Mutating a nanobody against toluene monooxygenase

The target is toluene monooxygenase from a Rhodocyclaceae bacterium, represented here by a short chain that may be only one domain of the enzyme. The site is a largely hydrophobic patch formed by β-strands and neighbouring loops, and the binder is a nanobody of 117 residues. All structures and outcomes below are computed, and none has been checked by experiment.

Target sequence: MSAFPFISNFQGDFLLQLVVSDVNANMDEVAESAAYHSVGRRVAPQPGKIVRVRKAGEADFFPRQLKVADSGLKPMDCLEFIFANPE

Starting nanobody: EVQLVESGGGLVQTGGSLRLSCTASGSISSLIVIGWYRQVPGTQYELVAGIIFYDGKQYEDSVKGRFTISRDNAKNTLYLQMNSLKPEDTGMYYCAGGSLDSGEMSWGQGTQVTVSS

Backbone model:
């Protein structure tokens, strides 16, 4: 009932992945779910970095604590996941 | 493994209509998500219309009221009826779908839609 399917376009990955998260997840949790399917597989880990989330085609990253339910995202949206410094 | 093949693209004038078709090699109902994406400048995919969890329909805001997604399980085909087309709708349209089993999205080869002013 609260499932949120999205397309993961993860930095460094050559595959687009279907990932299912929860509408109550925040963006860090969404990034962790996406990373599980890419990092350590087709994408090398980057120790010390976090993963930020934005809608594909938009420049600004979502706040890390913003919930999917509050983001305006729709199921099946394509999201970009980018390694970034923690700040 | 499901293969998806698009057809129905072409050149049409502003205000015109096109109907895109996407035929699946396997059962289209095995895909928990299936939909139409278009490639915009900068190599990103934008959802145009989708069907999630077999019944839920999603539309990009700019196409609401003009585009209708539907599927015919007996023909194993997904459709996109595009009415009142605008030059901004020009792009390569892809049929894409996914299941819980693999997590990988299946994509078609794309069909070009060109809307002339």
């Amino acid at each position: 009932m609260s499932a949120f399917p999205f397309i993961s376009n993860f930095q460094g990955d050559f595959l687009l992945q279907l990932v299912v998260s929860d509408v109550n997840a925040n963006m860090d949790e969404v990034a962790e779910s996406a990373a599980y399917h890419s990092v350590g597989r087709r994408v090398a880990p980057q120790p010390g970095k976090i993963v930020r989330v934005r809608k594909a085609g938009e420049a600004d990253f979502f706040p890390r604590q913003l919930k999917v339910a509050d983001s305006g995202l729709k199921p099946m949206d394509c999201l970009e996941f980018i390694f970034a410094n923690p700040e | 493994e499901v293969q998806l093949v698009e057809s129905g693209g072409g050149l049409v004038q502003t205000g015109g209509s096109l109907r895109l078709s996407c035929t699946a090699s396997g059962s289209i109902s095995s895909l928990i998500v299936i939909g139409w994406y278009r490639q915009v400048p900068g190599t990103q995919y934008e959802l145009v219309a989708g069907i999630i969890f077999y019944d839920g329909k999603q539309y990009e805001d700019s196409v609401k009221g003009r585009f209708t997604i539907s599927r015919d399980n007996a023909k194993n085909t997904l459709y996109l009826q595009m009415n009142s087309l605008k030059p901004e709708d020009t792009g390569m349209y892809y049929c894409a779908g996914g299941s819980l089993d693999s997590g990988e999205m299946s994509w078609g080869q794309g069909t070009q839609v060109t809307v002339s002013s």

Residues are numbered sequentially along each chain, without an antibody numbering scheme. On the target, the strand residues Ala3, Pro5, Ile7 and Leu18 are flanked by a loop bearing Leu15 and Leu16 and another bearing Lys74, Pro75 and Met76.

In the starting model, the nanobody's CDR1 places Ile32 and Val33 against target Leu18, with Val33 also reaching Pro5 and Met76. In CDR2, Ile52 covers target Pro75 and Met76, and Phe53 covers Ala3 and Pro5. CDR3 forms backbone hydrogen bonds from Gly103 to target Leu18 and from Met105 to target Leu16. The framework also takes part: Tyr37 and Leu47 meet target Met76, Trp107 meets Leu16, and Asp61 forms a salt bridge with Lys74.

Each round applies one or more mutations to the template, the best design so far, and is judged against it. The starting nanobody is the initial template.

Round 1 makes Ile52→Trp/Gly98→Gln, and the variant is predicted to bind worse. In the template, Ile52 rests on target Pro75 and Met76, while Gly98 in CDR3 only grazes target Leu18. Both mutations add bulk at the interface, but the variant cannot be placed reliably on the target, so there are no new contacts to show which is at fault. The template stays.

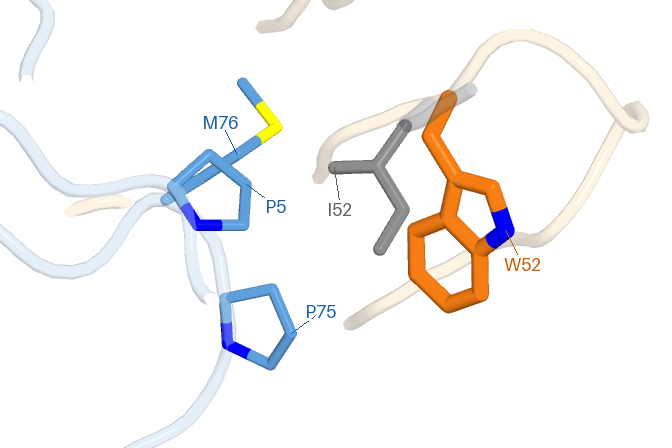
Ile52→Trp near target Pro5, Pro75 and Met76, with the variant laid onto the template's pose and, as in all close-ups, the old side chain gray, the new one orange and target residues blue. In every panel, a dashed line is a polar contact in that particular model; the description keeps to bonds found in a majority of the models.

In round 2, Ser99→Asn is predicted to be neutral. This CDR3 position brushes target Leu18 with either side chain. Exchanging one small polar residue for another offers little to a leucine, which probably explains the lack of effect. Ser99 is retained.

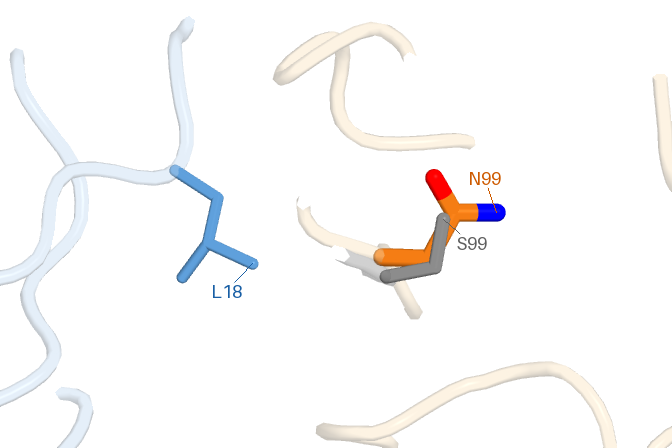
Ser99→Asn beside target Leu18.

Round 3 combines Ile32→Phe/Gly98→Met/Ser102→Asp/Glu104→Pro, and computed binding goes down. The template's Ile32 and Gly98 both border target Leu18, Glu104 leans on target Leu15, and Ser102 has no consistent partner. No dependable pose emerges for the variant. Larger side chains could crowd Leu18, and proline could distort the stretch of CDR3 that hydrogen-bonds to the target, but the effects cannot be separated. None of the mutations is kept.

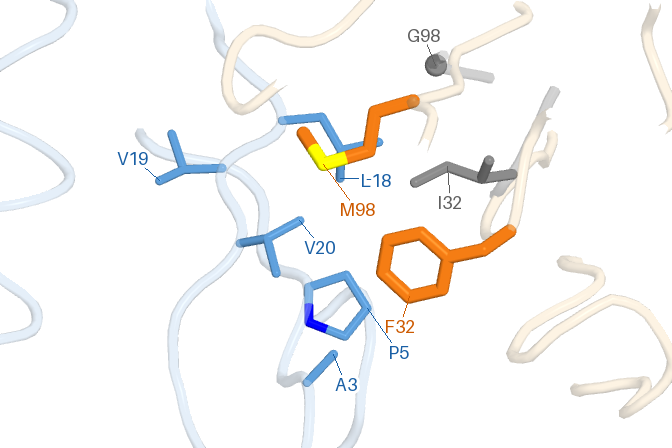
Ile32→Phe and Gly98→Met, with target Ala3, Pro5, Leu18, Val19 and Val20.

Round 4 pairs Ile52→Trp/Ser102→Asp and is predicted to improve binding. Trp52 keeps the isoleucine's contacts with target Pro75 and Met76 and extends to Pro5. A broad aromatic ring suits proline rings and a methionine, so it plausibly covers this surface more fully. Asp102 comes into light contact with target Gln17, where the serine had no regular partner. Either mutation may contribute, and the pair becomes the new template. The result also points suspicion for round 1 toward Gln98.

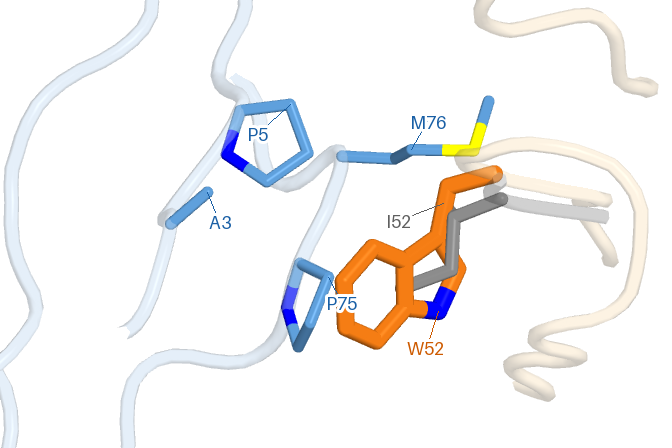
Ile52→Trp among target Ala3, Pro5, Pro75 and Met76.

With Gly50→Pro/Asp102→Glu, round 5 yields a much poorer predicted binder. Gly50 lies at the start of CDR2, just within reach of target Met76, and Asp102 skims target Gln17. The variant has no trustworthy pose. Proline adds bulk and removes a backbone hydrogen-bond donor, which makes it the likelier culprit, though the longer acid at 102 is not cleared. The template is unchanged.

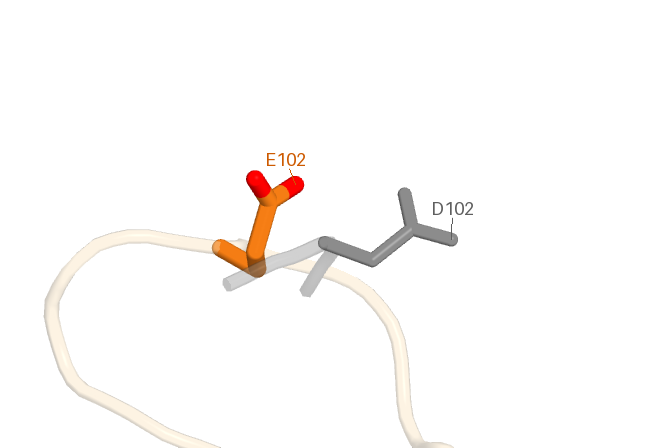
Asp102→Glu, with no target residue close enough to be drawn.

Round 6 tests Gly98→Gln alone, and it is predicted to be strongly deleterious. The glycine's faint contact with target Leu18 gives way to a complex that cannot be modelled with confidence. Here the loss belongs to a single mutation. A residue that hardly touches the target can still matter, perhaps because its lack of a side chain leaves room for its neighbours. Gly98 stays.

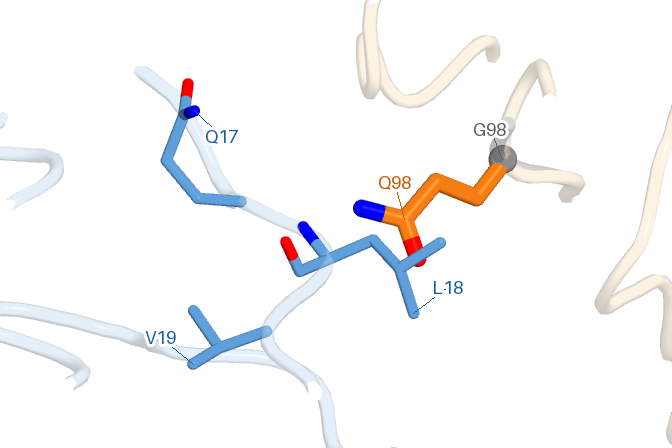
Gly98→Gln near target Gln17, Leu18 and Val19, with the variant superimposed on the template's pose.

In round 7, Gly50→Ala is predicted to impair binding severely. The added methyl group presses on target Met76, which the glycine only grazed. Elsewhere, the binder's Gln58 gains contact with target Pro75, and its Asp102 gains a backbone hydrogen bond with target Gln17. However, binder Tyr37 loses its packing against Met76, and Val33 leaves target Pro5. The likely reading is that Met76 needs the space above Gly50, and that filling it disturbs the surrounding fit, as proline may have done in round 5. The alanine is rejected.

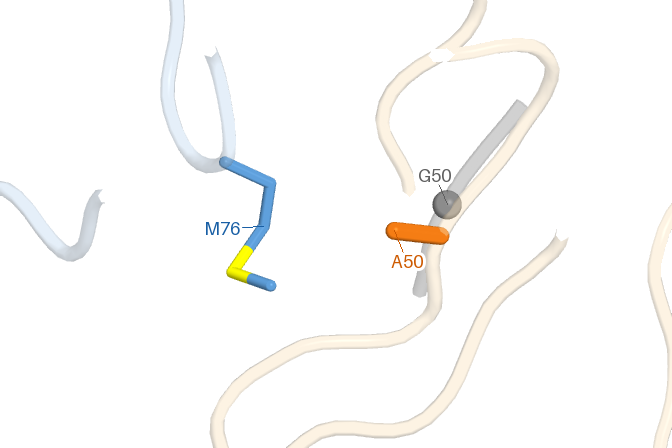
Gly50→Ala next to target Met76.

Round 8 introduces Val33→Trp/Phe53→Leu/Glu104→Asn/Met105→Ser, and computed binding falls sharply. All of these positions touch the target in the template. Val33 sits among target Pro5, Leu18 and Met76, Phe53 covers Ala3 and Pro5, and Glu104 meets Leu15. Met105 lies across target Ile7, Leu16, Gln17 and Leu18 while hydrogen-bonding to the Leu16 backbone. The variant finds no convincing pose. Serine would give up much of the methionine's hydrophobic surface and tryptophan may overfill the valine's niche, but neither is tested alone. The template stands.

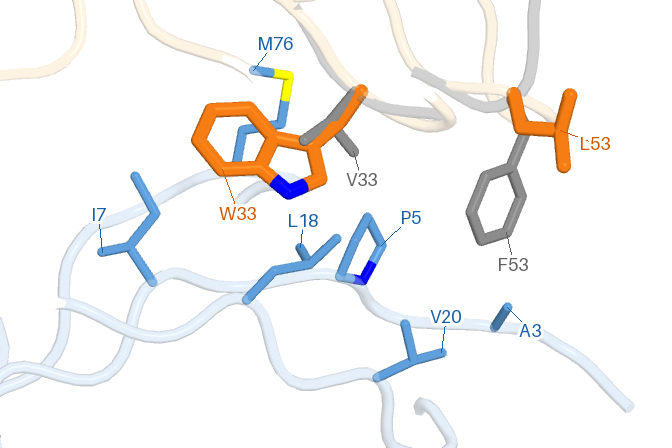
Val33→Trp and Phe53→Leu laid onto the template's pose, with target Ala3, Pro5, Ile7, Leu18, Val20 and Met76.

Round 9 brings Val33→Phe/Trp52→Leu/Phe53→Gln/Gly98→Met, and the variant is predicted to bind about as well as the template. It does so in a different pose, with these positions leaving the surface around target Pro5, Leu18 and Met76. Phe33 now lies on target Ala44 and Pro45, Leu52 on Gly40, Arg42, Val43 and Ala44, and Met98 on Val39 and Pro45. Gln53 forms a backbone hydrogen bond with target Gly40 and both packs against and hydrogen-bonds to Arg41. The tie therefore does not show that the original site tolerates these side chains, and the template is kept.

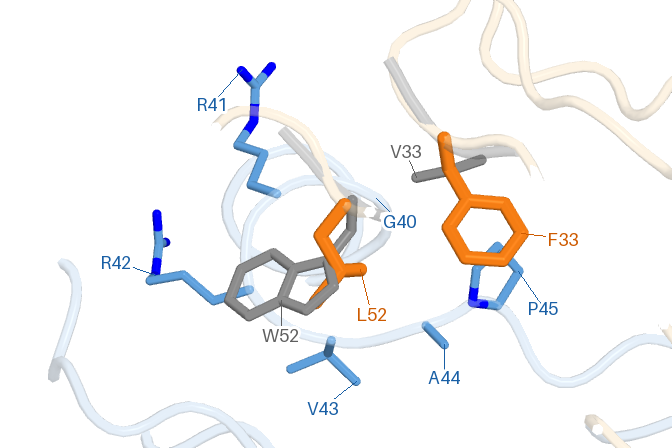
Trp52→Leu and Val33→Phe along target Gly40 to Pro45, with the old binder laid onto the new pose.

In round 10, Gln58→Glu is predicted to be beneficial. This CDR2 side chain shifts its packing from target Lys74 to the adjacent Pro75. Glutamate is nearly the same size as glutamine but carries a negative charge, so attraction to the nearby lysine is a reasonable explanation, although the packing shift alone does not establish it. Glu58 joins the template.

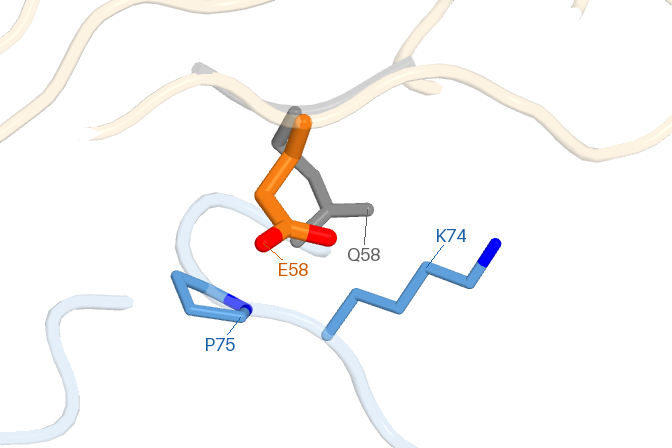
Gln58→Glu beside target Lys74 and Pro75.

Round 11 applies Gly98→Gln to the updated template, and the variant is predicted to bind far worse. The glycine again lies at the edge of target Leu18, and with glutamine the placement of the nanobody becomes uncertain. The gain in CDR2 evidently does not offset this change in CDR3, and the mutation is dropped.

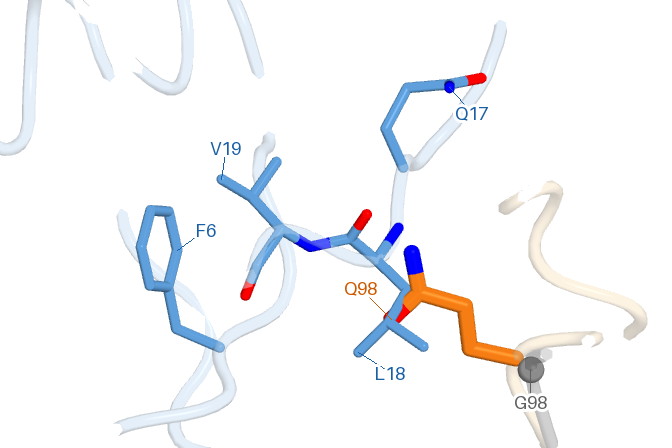
Gly98→Gln overlaid on the template's pose, with target Phe6, Gln17, Leu18 and Val19.

In round 12, Ile32→Gly/Ile34→Phe/Gly35→Val/Ser99→Pro gives a far poorer predicted binder. In the template, Ile32 rests on target Leu18, Ser99 brushes the same residue, and Ile34 and Gly35 are at the fringe of target Met76. The variant yields no reliable complex. It removes a hydrophobic side chain from Leu18, adds bulk near Met76 and constrains CDR3, any of which could be responsible. All are discarded.

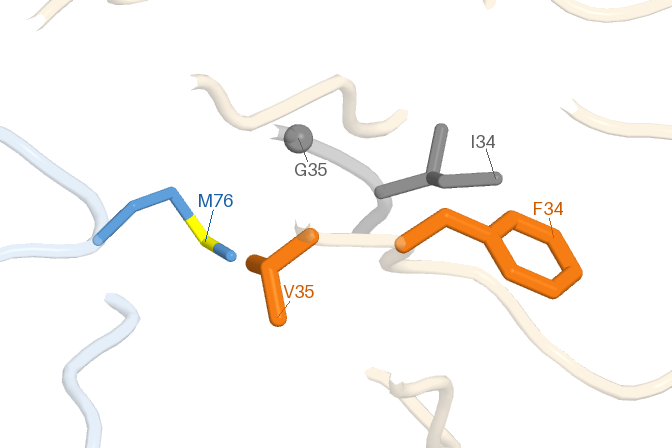
Gly35→Val and Ile34→Phe near target Met76.

Round 13 makes Ile34→Val/Gly56→Lys/Gly103→Glu/Glu104→Gly, and computed binding goes up. Val34 remains marginal to target Met76, and CDR2 position 56 has no lasting target contact before or after. In CDR3, the acid and the glycine trade places. Position 103 loses its backbone hydrogen bond with target Leu18 and now just reaches Leu15, while position 104 exchanges packing on Leu15 for light contact with Leu15, Leu16 and Gln17. Binder Val33 also loses contact with target Pro5. These contacts do not explain the gain, though moving the glycine may let CDR3 adopt a more comfortable shape. The whole set is carried into the template.

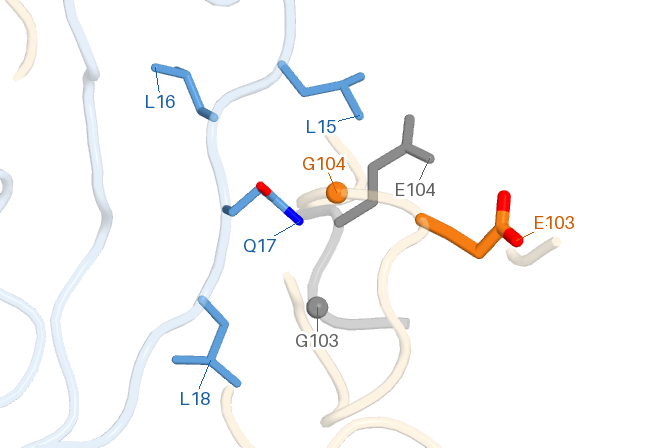
Glu104→Gly and Gly103→Glu alongside target Leu15, Leu16, Gln17 and Leu18.

Round 14 tries Lys57→Ile/Gly98→Gln, which is predicted to impair binding. Position 57 in CDR2 makes no stable target contact with either residue. Gln98 now has a defined place, packing against target Leu18 and hydrogen-bonding to its backbone, and binder Glu103 gains a backbone hydrogen bond with target Gln17. At the same time, binder Met105 loses Leu18 and Trp107 loses target Ile7. The new polar contacts appear not to repay the lost hydrophobic packing, and the template stays.

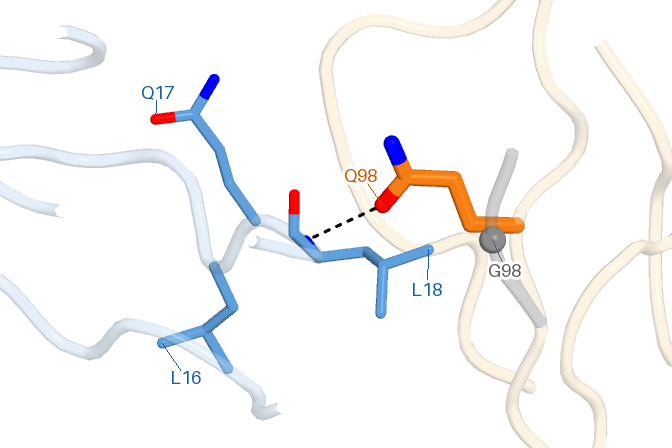
Gly98→Gln with target Leu16, Gln17 and Leu18.

In round 15, Ser99→Thr leaves computed binding essentially unchanged. Threonine skims target Leu18 just as serine does. Together with round 2, this suggests that position 99 is indifferent among small polar residues. The serine remains.

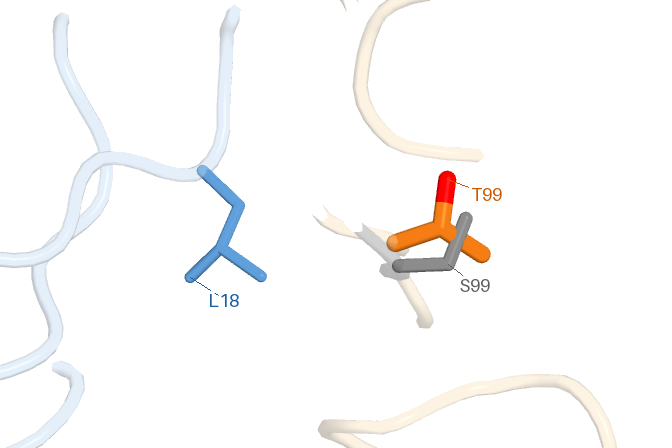
Ser99→Thr near target Leu18.

Round 16 joins Ile32→Leu/Gly98→Gln and is predicted to be strongly deleterious. Both positions adjoin target Leu18 in the template, Ile32 firmly and Gly98 lightly, and the variant has no well-defined pose. Since Gln98 alone caused large losses in earlier templates, little can be concluded about leucine at 32. Neither mutation is adopted.

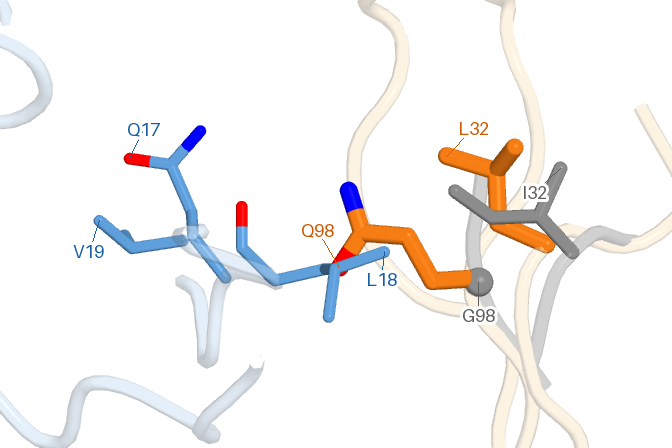
Gly98→Gln and Ile32→Leu superimposed on the template's pose, with target Gln17, Leu18 and Val19.

Round 17 makes Gly98→Gln by itself on the current template, and the variant is predicted to bind much worse. As in round 14, the glutamine replaces a glancing contact with packing on target Leu18 and a hydrogen bond to its backbone, while binder Met105 loses its packing on that residue. This suggests that the two side chains compete for Leu18 and that the methionine is the better partner. The template keeps its glycine.

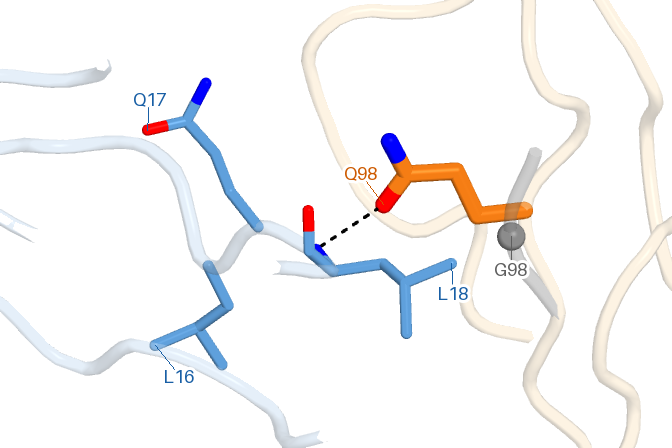
Gly98→Gln shown against target Leu16, Gln17 and Leu18.

The best design overall comes from round 13 and carries Ile34→Val/Ile52→Trp/Gly56→Lys/Gln58→Glu/Ser102→Asp/Gly103→Glu/Glu104→Gly. It is predicted to bind far better than the starting nanobody, with moderate confidence in the modelled interface.

Final nanobody: EVQLVESGGGLVQTGGSLRLSCTASGSISSLIVVGWYRQVPGTQYELVAGIWFYDKKEYEDSVKGRFTISRDNAKNTLYLQMNSLKPEDTGMYYCAGGSLDDEGMSWGQGTQVTVSS

In this model, binder Glu58 joins Asp61 in forming salt bridges with target Lys74, although binder Lys64 places a like charge close by. Binder Asp102 hydrogen-bonds to target His37, on a helix, and forms a salt bridge with target Arg41.

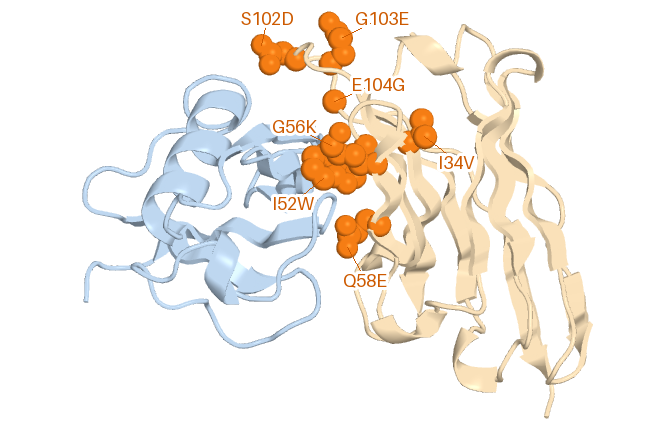
The final complex, with the target pale blue, the binder pale orange and side chains that differ from the start as orange spheres.

For this target, the predictions favor a hydrophobic centre with acids at its edges. The binder's Ile32, Val33, Leu100 and Met105 surround target Leu18, while Met105 and Trp107 cover Ile7 and Leu16, supported by the backbone hydrogen bond between Met105 and Leu16. Binder Tyr37 and Leu47 hold target Met76, and Phe53 covers Ala3 and Val20. A large aromatic at 52 spans target Pro5, Pro75 and Met76, and acids at 58, 61 and 102 face target Lys74 and Arg41. Among the adopted mutations, only Glu58 shows its predicted benefit in isolation. Trp52 and Asp102 are supported as a pair, and the swap at 103 and 104 as part of a larger set.

The predictions also favor leaving space. In this pose, binder positions 50 and 98 do best as glycine, while position 99 accepts serine, asparagine or threonine. What to avoid is a side chain that gains a contact with target Met76 or Leu18 at the expense of the packing already around them.